Side-chain edits in a minibinder directed at a halobacterial cupin

The target was a cupin type-2 domain-containing protein from Halobacteria. Its site comprised several strands and adjoining loops, with hydrophobic side chains lying among charged ones. All structures and outcomes described here were predicted rather than measured, and real binding may differ.

Target sequence: MATMEKVSLDAVESRMGPASVKRALAGPLGTDNIALNHYELAPGESFGFGYHRHPDQEEVFLVQSGTATFETEDGDVRVGAGEAIRFAPGEWQRGHNEGDERVVALALGAPQEMGDTDMLRHCEECGGRTHNYVEMTANRDALVTRCAECDAETGRFT

Starting binder, 68 residues: SEEETLKRNNELYDQLPAINVKLDYYFAIRADPSSSKEEKKEARRIIKELIKIKYKVAQKFLRVYFNY

Each step was made on, and compared with, the working design, meaning the best binder up to that point.

Step 1. Carrying p.Gln59Val, the binder was predicted to be impaired in binding. Gln59, in binder helix 2, only grazed target Thr117, and the variant could not be placed reliably. So slight a contact did not explain the loss, although valine's low helix propensity may have contributed.

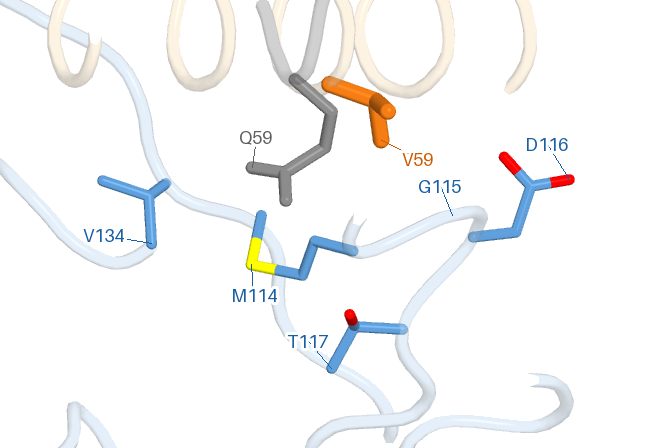
The p.Gln59Val edit near target Asp116 and Thr117, with the old side chain gray, the new one orange and target residues blue. Only one of the repeated predictions is pictured each time, with dashes for its possible hydrogen bonds; a bond that most other predictions lack is treated as absent in the text.

Step 2. With p.Ala58Val and p.Leu62Val, the complex was expected to be less stable. In binder helix 2, Ala58 had skimmed target Val134 and Glu135, while Leu62 rested on target Val134 and Met136. No dependable pose emerged. Crowding at position 58 or shorter reach at 62 could have been responsible.

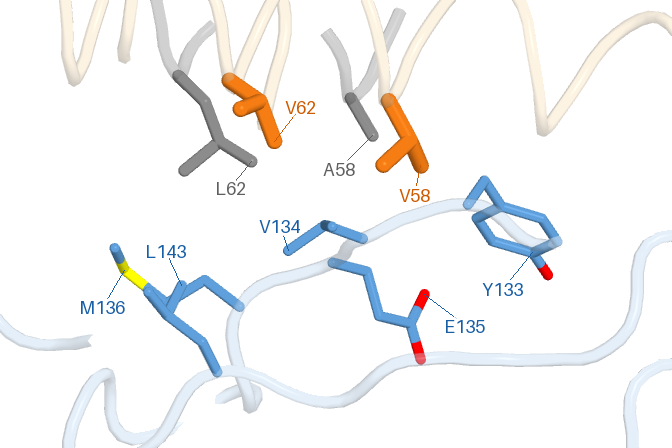
The p.Ala58Val and p.Leu62Val edits beside target Val134, Glu135 and Met136.

Step 3. The p.Tyr68Pro variant roughly kept its predicted affinity and was not adopted. The binder's terminal residue exchanged packing on target Lys22 and Met114 for packing on target Gln57 and a backbone hydrogen bond to target Asn37. With new hydrogen bonds from binder Tyr13 and Asn67, gains apparently balanced losses.

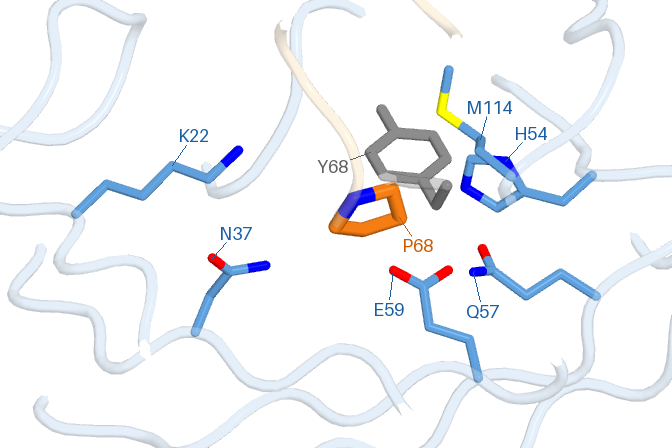
The p.Tyr68Pro edit near target Lys22, Asn37 and Gln57, with the old binder overlaid on the new pose.

Step 4. The p.Ile51Met variant was modelled to associate less readily than the working design. Ile51, in binder helix 2, had lain against Ala148 and Asp151 of a target loop. The variant's placement was uncertain, and flexible methionine may have fitted this loop less well than compact isoleucine.

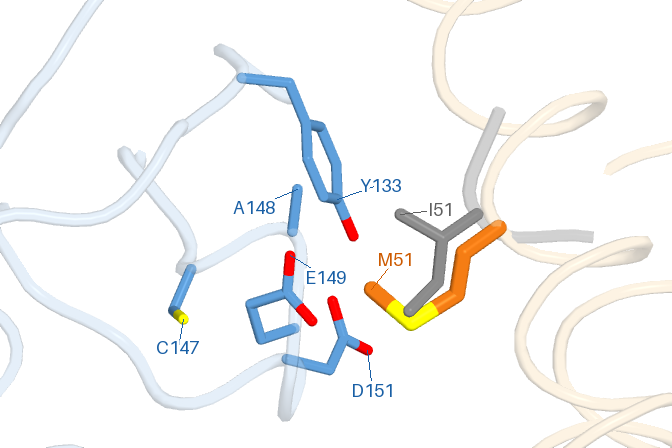
The p.Ile51Met edit beside target Ala148 and Asp151.

Step 5. Computationally, the binder carrying p.Lys54Thr bound far less favorably. Lys54, in binder helix 2, had formed salt bridges with target Glu135 and Asp151 despite nearby target Arg146, and had both packed against and hydrogen-bonded to target Tyr133. Short, neutral threonine gave no reliable pose, probably lacking the necessary charge and reach.

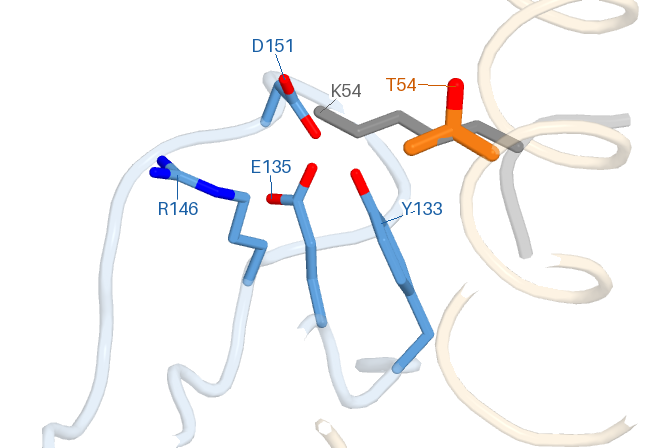
The p.Lys54Thr variant overlaid on the earlier pose, with target Tyr133, Glu135 and Asp151.

Step 6. Swapping in p.Tyr13Thr gave a much stronger predicted binder, which became the working design. Tyr13, in binder helix 1, had hydrogen-bonded to the target backbone at Thr137 and Ala138 and leaned on target Ala138 and Arg140. Threonine instead met target Met136 and Arg140. Binder Asp14 gained a salt bridge to that arginine, and binder Leu16 and Tyr55 reached target Glu135 and Ala148, respectively, although binder Phe66 left target Leu143. The smaller side chain plausibly let its neighbors settle against the target.

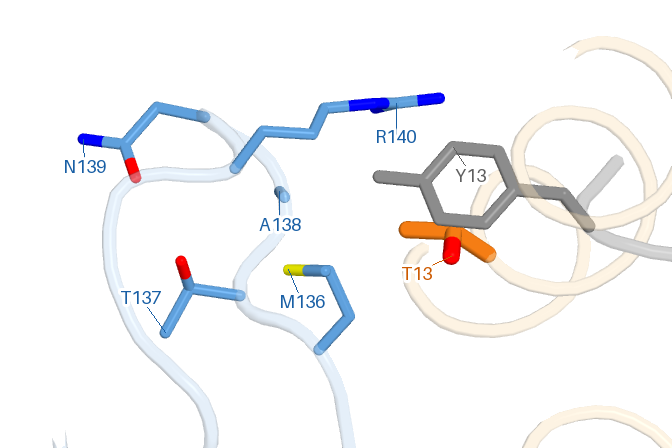
The p.Tyr13Thr edit beside target Met136, Ala138 and Arg140.

Step 7. Carrying p.Thr13Trp and p.Asp14Gln, the binder was greatly impaired in predicted binding. Tryptophan lay on target Ala138 and Arg140, as tyrosine had, and neutral glutamine gave up the salt bridge. Binder Leu16, Phe61 and Leu62 also lost packing, while binder Phe66 regained target Leu143. Added bulk and lost charge were both plausible causes.

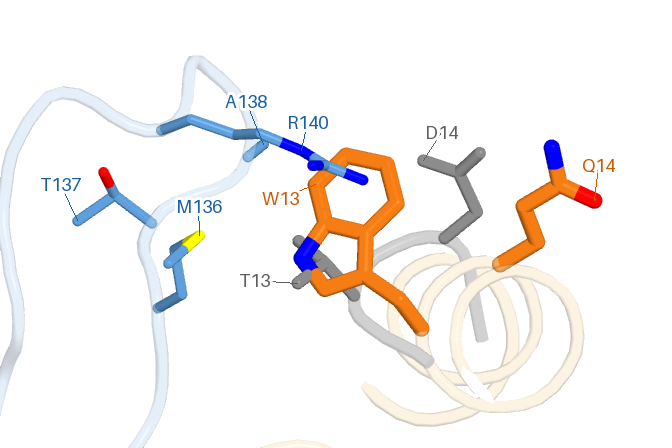
The p.Thr13Trp and p.Asp14Gln edits near target Ala138 and Arg140.

Step 8. With p.Ile51Tyr, the complex was expected to be far less stable. Binder Ile51 had nestled against target Ala148, Cys150 and Asp151, and the variant had no trustworthy placement. Together with step 4, this suggested that the loop suited a compact, branched side chain better than a longer one.

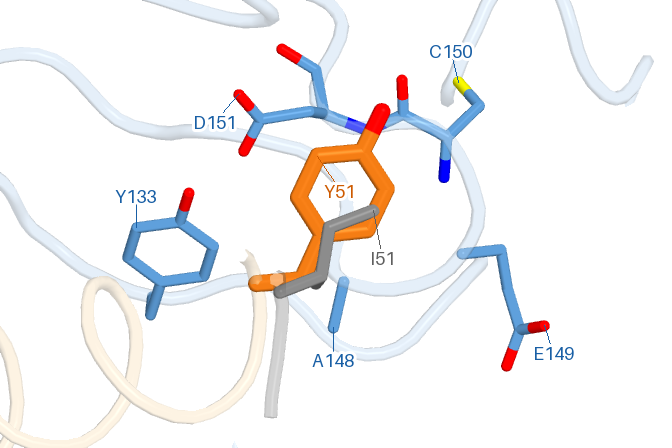
The p.Ile51Tyr variant overlaid on the earlier pose, with target Ala148, Cys150 and Asp151.

Step 9. The p.Tyr65Asn variant lost much of its predicted affinity. This helix 2 position kept its backbone hydrogen bond to target Arg15 but no longer covered target Met136, and binder Thr13 parted from target Arg140. A small polar amide probably could not replace the ring's hydrophobic surface.

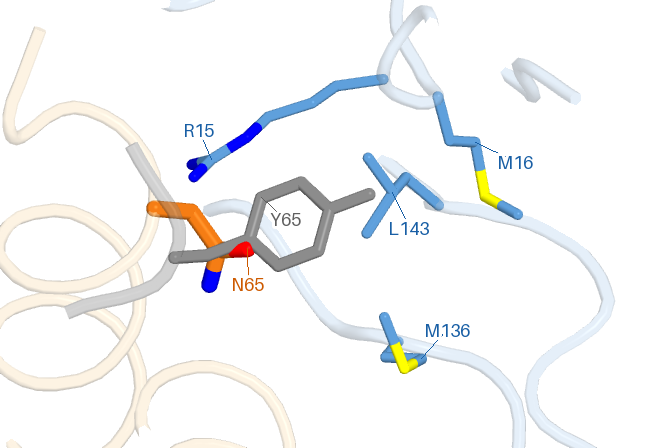
The p.Tyr65Asn edit near target Arg15 and Met136.

Step 10. The p.Phe66Ala variant was modelled to associate more readily and became the working design. Phe66, near the end of binder helix 2, had pressed on target Lys22 and Phe49, whereas alanine sat against target Met114. Removing the ring may have let the helix end fit more comfortably.

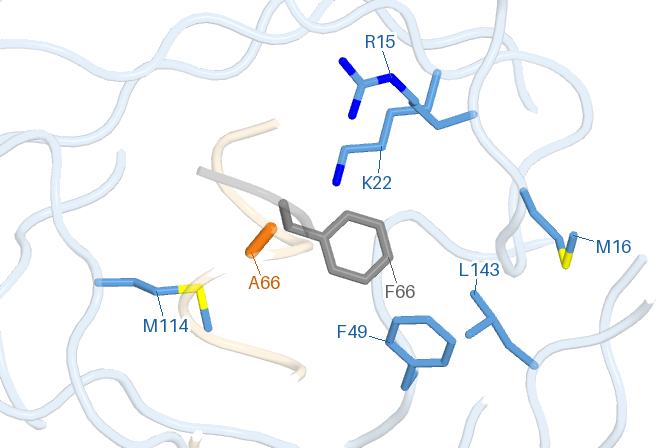
The p.Phe66Ala edit among target Lys22, Phe49 and Met114.

Step 11. Computationally, the binder carrying p.Ala58Leu bound much less favorably. Binder Ala58 had sat directly against target Tyr133, and no convincing complex was obtained with leucine. There was probably room for little more than a methyl group, which was also consistent with step 2.

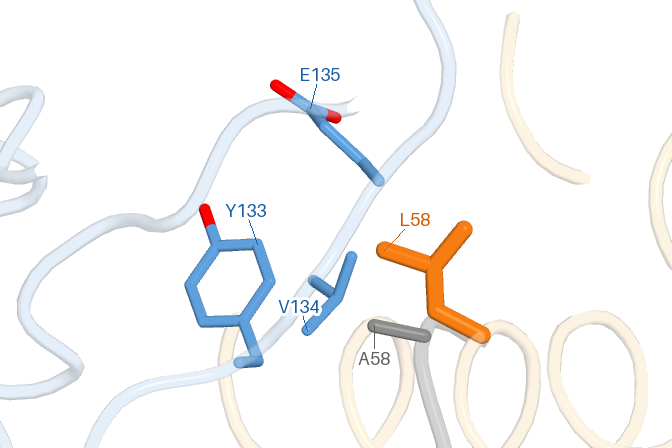
The p.Ala58Leu edit facing target Tyr133, Val134 and Glu135.

Step 12. Swapping in p.Thr13Trp and p.Leu16Val left a far weaker predicted binder. Tryptophan contacted target Glu135 and Met136 but not Arg140, while the shorter valine, a turn along helix 1, scarcely reached target Glu135, on which leucine had rested. Bulk at binder position 13 was again a possible cause, but was not isolated.

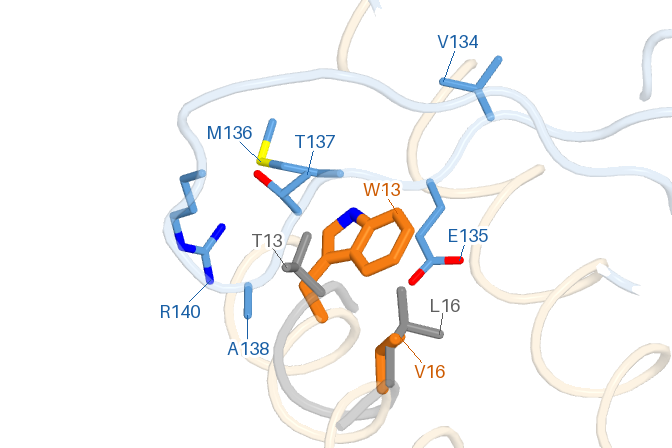
The p.Thr13Trp and p.Leu16Val edits near target Glu135, Met136 and Arg140.

Step 13. Carrying p.Lys54Tyr, the binder was predicted to be severely impaired in binding. Its pose was unresolved, but uncharged tyrosine could not reproduce lysine's salt bridges to target Glu135 and Asp151. Both a small and a large neutral replacement had now fared badly, pointing to a need for positive charge.

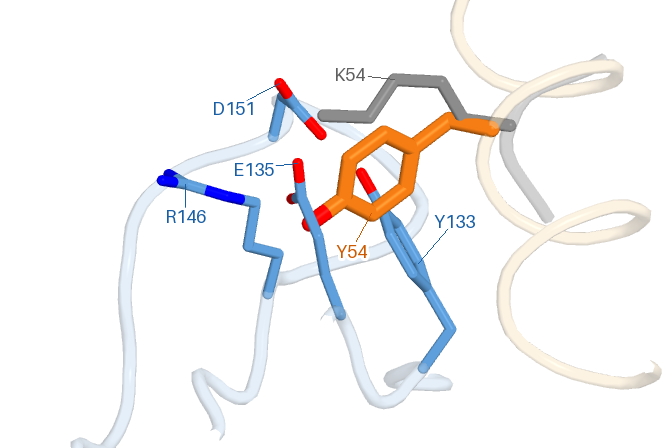
The p.Lys54Tyr variant overlaid on the earlier pose, with target Tyr133, Glu135 and Asp151.

Step 14. With p.Phe61Leu and p.Tyr65Phe, the complex was expected to be much less stable. In binder helix 2, Phe61 had covered target Met136 and Leu143, while Tyr65 touched the same leucine and hydrogen-bonded to the backbone of target Met16. The variant could not be positioned with confidence. Losing the ring at 61, the hydroxyl at 65, or both may have mattered.

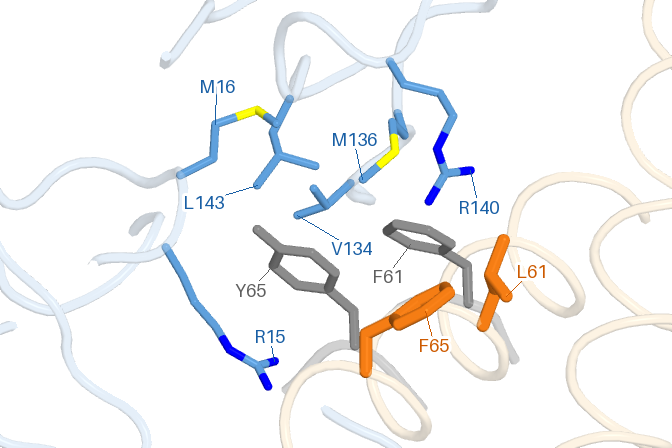
The p.Phe61Leu and p.Tyr65Phe edits near target Met16, Met136 and Leu143.

Step 15. The p.Ser34Ala variant kept about the same predicted affinity and was not retained. Neither side chain at this binder loop position made lasting contact with the target. A new contact between binder Tyr68 and target Gly27 brought no evident benefit.

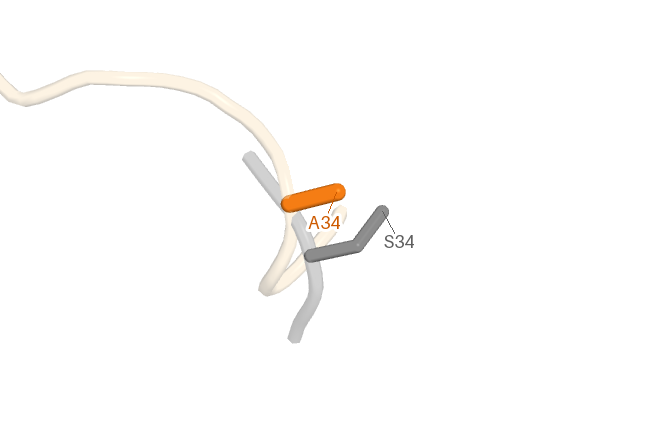
The p.Ser34Ala edit, with no target residue near enough to draw.

Step 16. The p.Asn20Tyr variant was modelled to associate less readily. Asn20, in binder helix 1, had hydrogen-bonded to target Glu135. Tyrosine did so too, packed against that glutamate and added a hydrogen bond to target Arg146, while binder Leu62 reached target Thr117. These added contacts did not explain the decline.

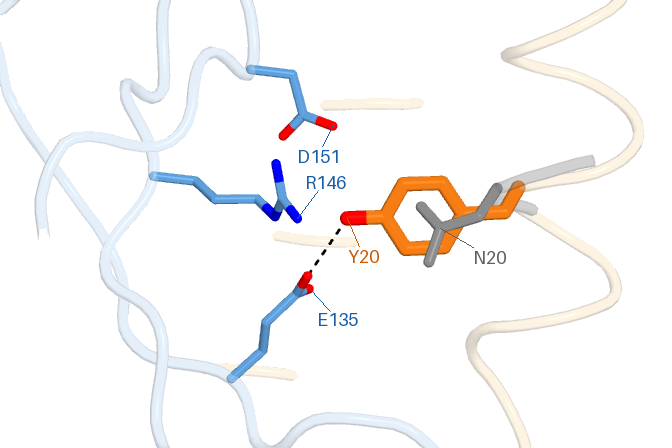
The p.Asn20Tyr edit beside target Glu135 and Arg146.

Step 17. Computationally, the binder carrying p.Thr13Gly and p.Asn67Met bound far less favorably. Glycine lost threonine's packing on target Met136 and Arg140, although binder Pro17 gained contact with target Ala138. In helix 2, methionine lost asparagine's faint contacts around target Ala35 and Gln112 to Met114. Lost packing and a looser helix 1 were plausible causes, but the edits were not separated.

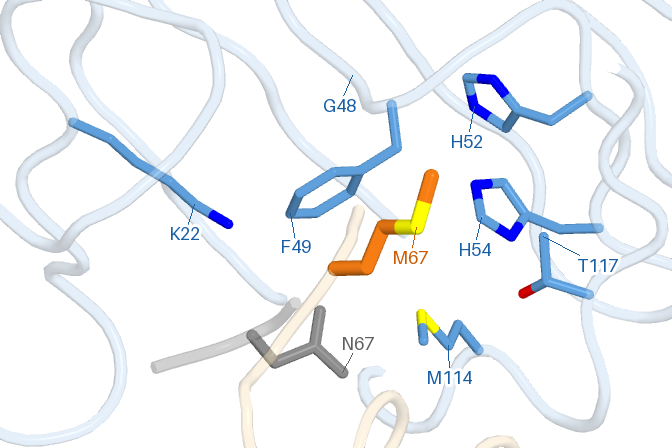
The p.Asn67Met edit near target Phe49 and Met114, with the old binder overlaid on the new pose.

Step 18. Swapping in p.Leu16Ile left a binder predicted to be about equally good, and leucine was kept. Both isomers rested on target Glu135, apparently offering similar surfaces. An added contact between binder Arg63 and target Asp116 made no clear difference.

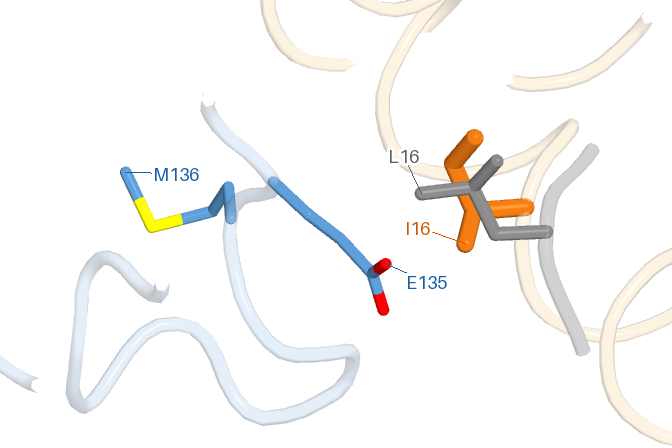
The p.Leu16Ile edit beside target Glu135 and Met136.

Step 19. Carrying p.Asn9Ile and p.Pro17Gln, the binder was improved in predicted binding, and both helix 1 edits were kept. Isoleucine lay against target Met136, where asparagine had made no stable contact. Proline had only brushed target Ala138, whereas glutamine packed there and hydrogen-bonded to the target Met136 backbone. Binder Phe61 gained packing on target Val134 and Glu135, and binder Leu62 on target Thr117. Removing proline may also have steadied the helix, but neither edit could be credited alone.

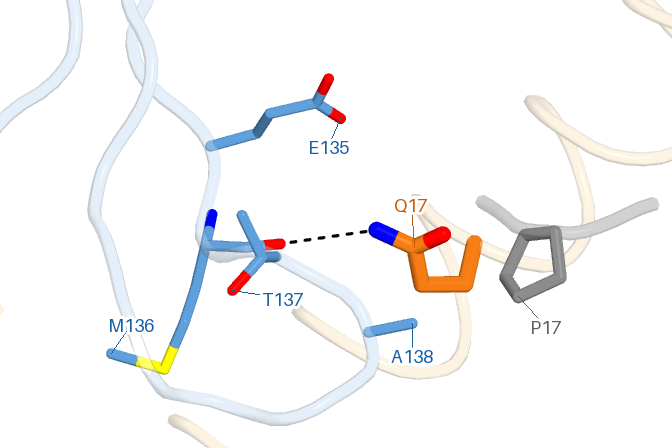
The p.Pro17Gln edit beside target Met136 and Ala138.

The best design overall combined p.Tyr13Thr, p.Phe66Ala, p.Asn9Ile and p.Pro17Gln. It had a confidently modelled interface and was predicted to bind far better than the starting binder.

Final sequence: SEEETLKRINELTDQLQAINVKLDYYFAIRADPSSSKEEKKEARRIIKELIKIKYKVAQKFLRVYANY

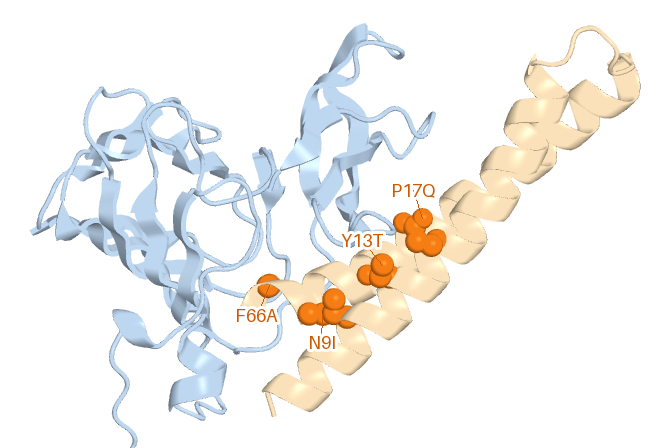
The whole final complex, with the target pale blue, the binder pale orange and side chains differing from the start as orange spheres.

The predictions favored two helices gathered around the target stretch from Tyr133 to Arg140. On binder helix 2, they favored compact, branched Ile51 against the target loop at Ala148, positive Lys54 bridging target Glu135 and Asp151, and small Ala58 against target Tyr133. Further along, binder Phe61, Leu62 and Tyr65 covered the hydrophobic target patch of Val134, Met136 and Leu143, and alanine was preferred to phenylalanine at binder position 66.

On binder helix 1, they favored modestly sized Thr13 and acidic Asp14 beside target Arg140, leucine or isoleucine at 16, Asn20 toward target Glu135, and hydrophobic Ile9 paired with polar Gln17 around target Met136. They disfavored neutral residues at binder position 54, longer side chains at 51 and 58, large rings at 13 and 20, valine at 59 and asparagine at 65. Extra contacts alone did not ensure better predicted binding.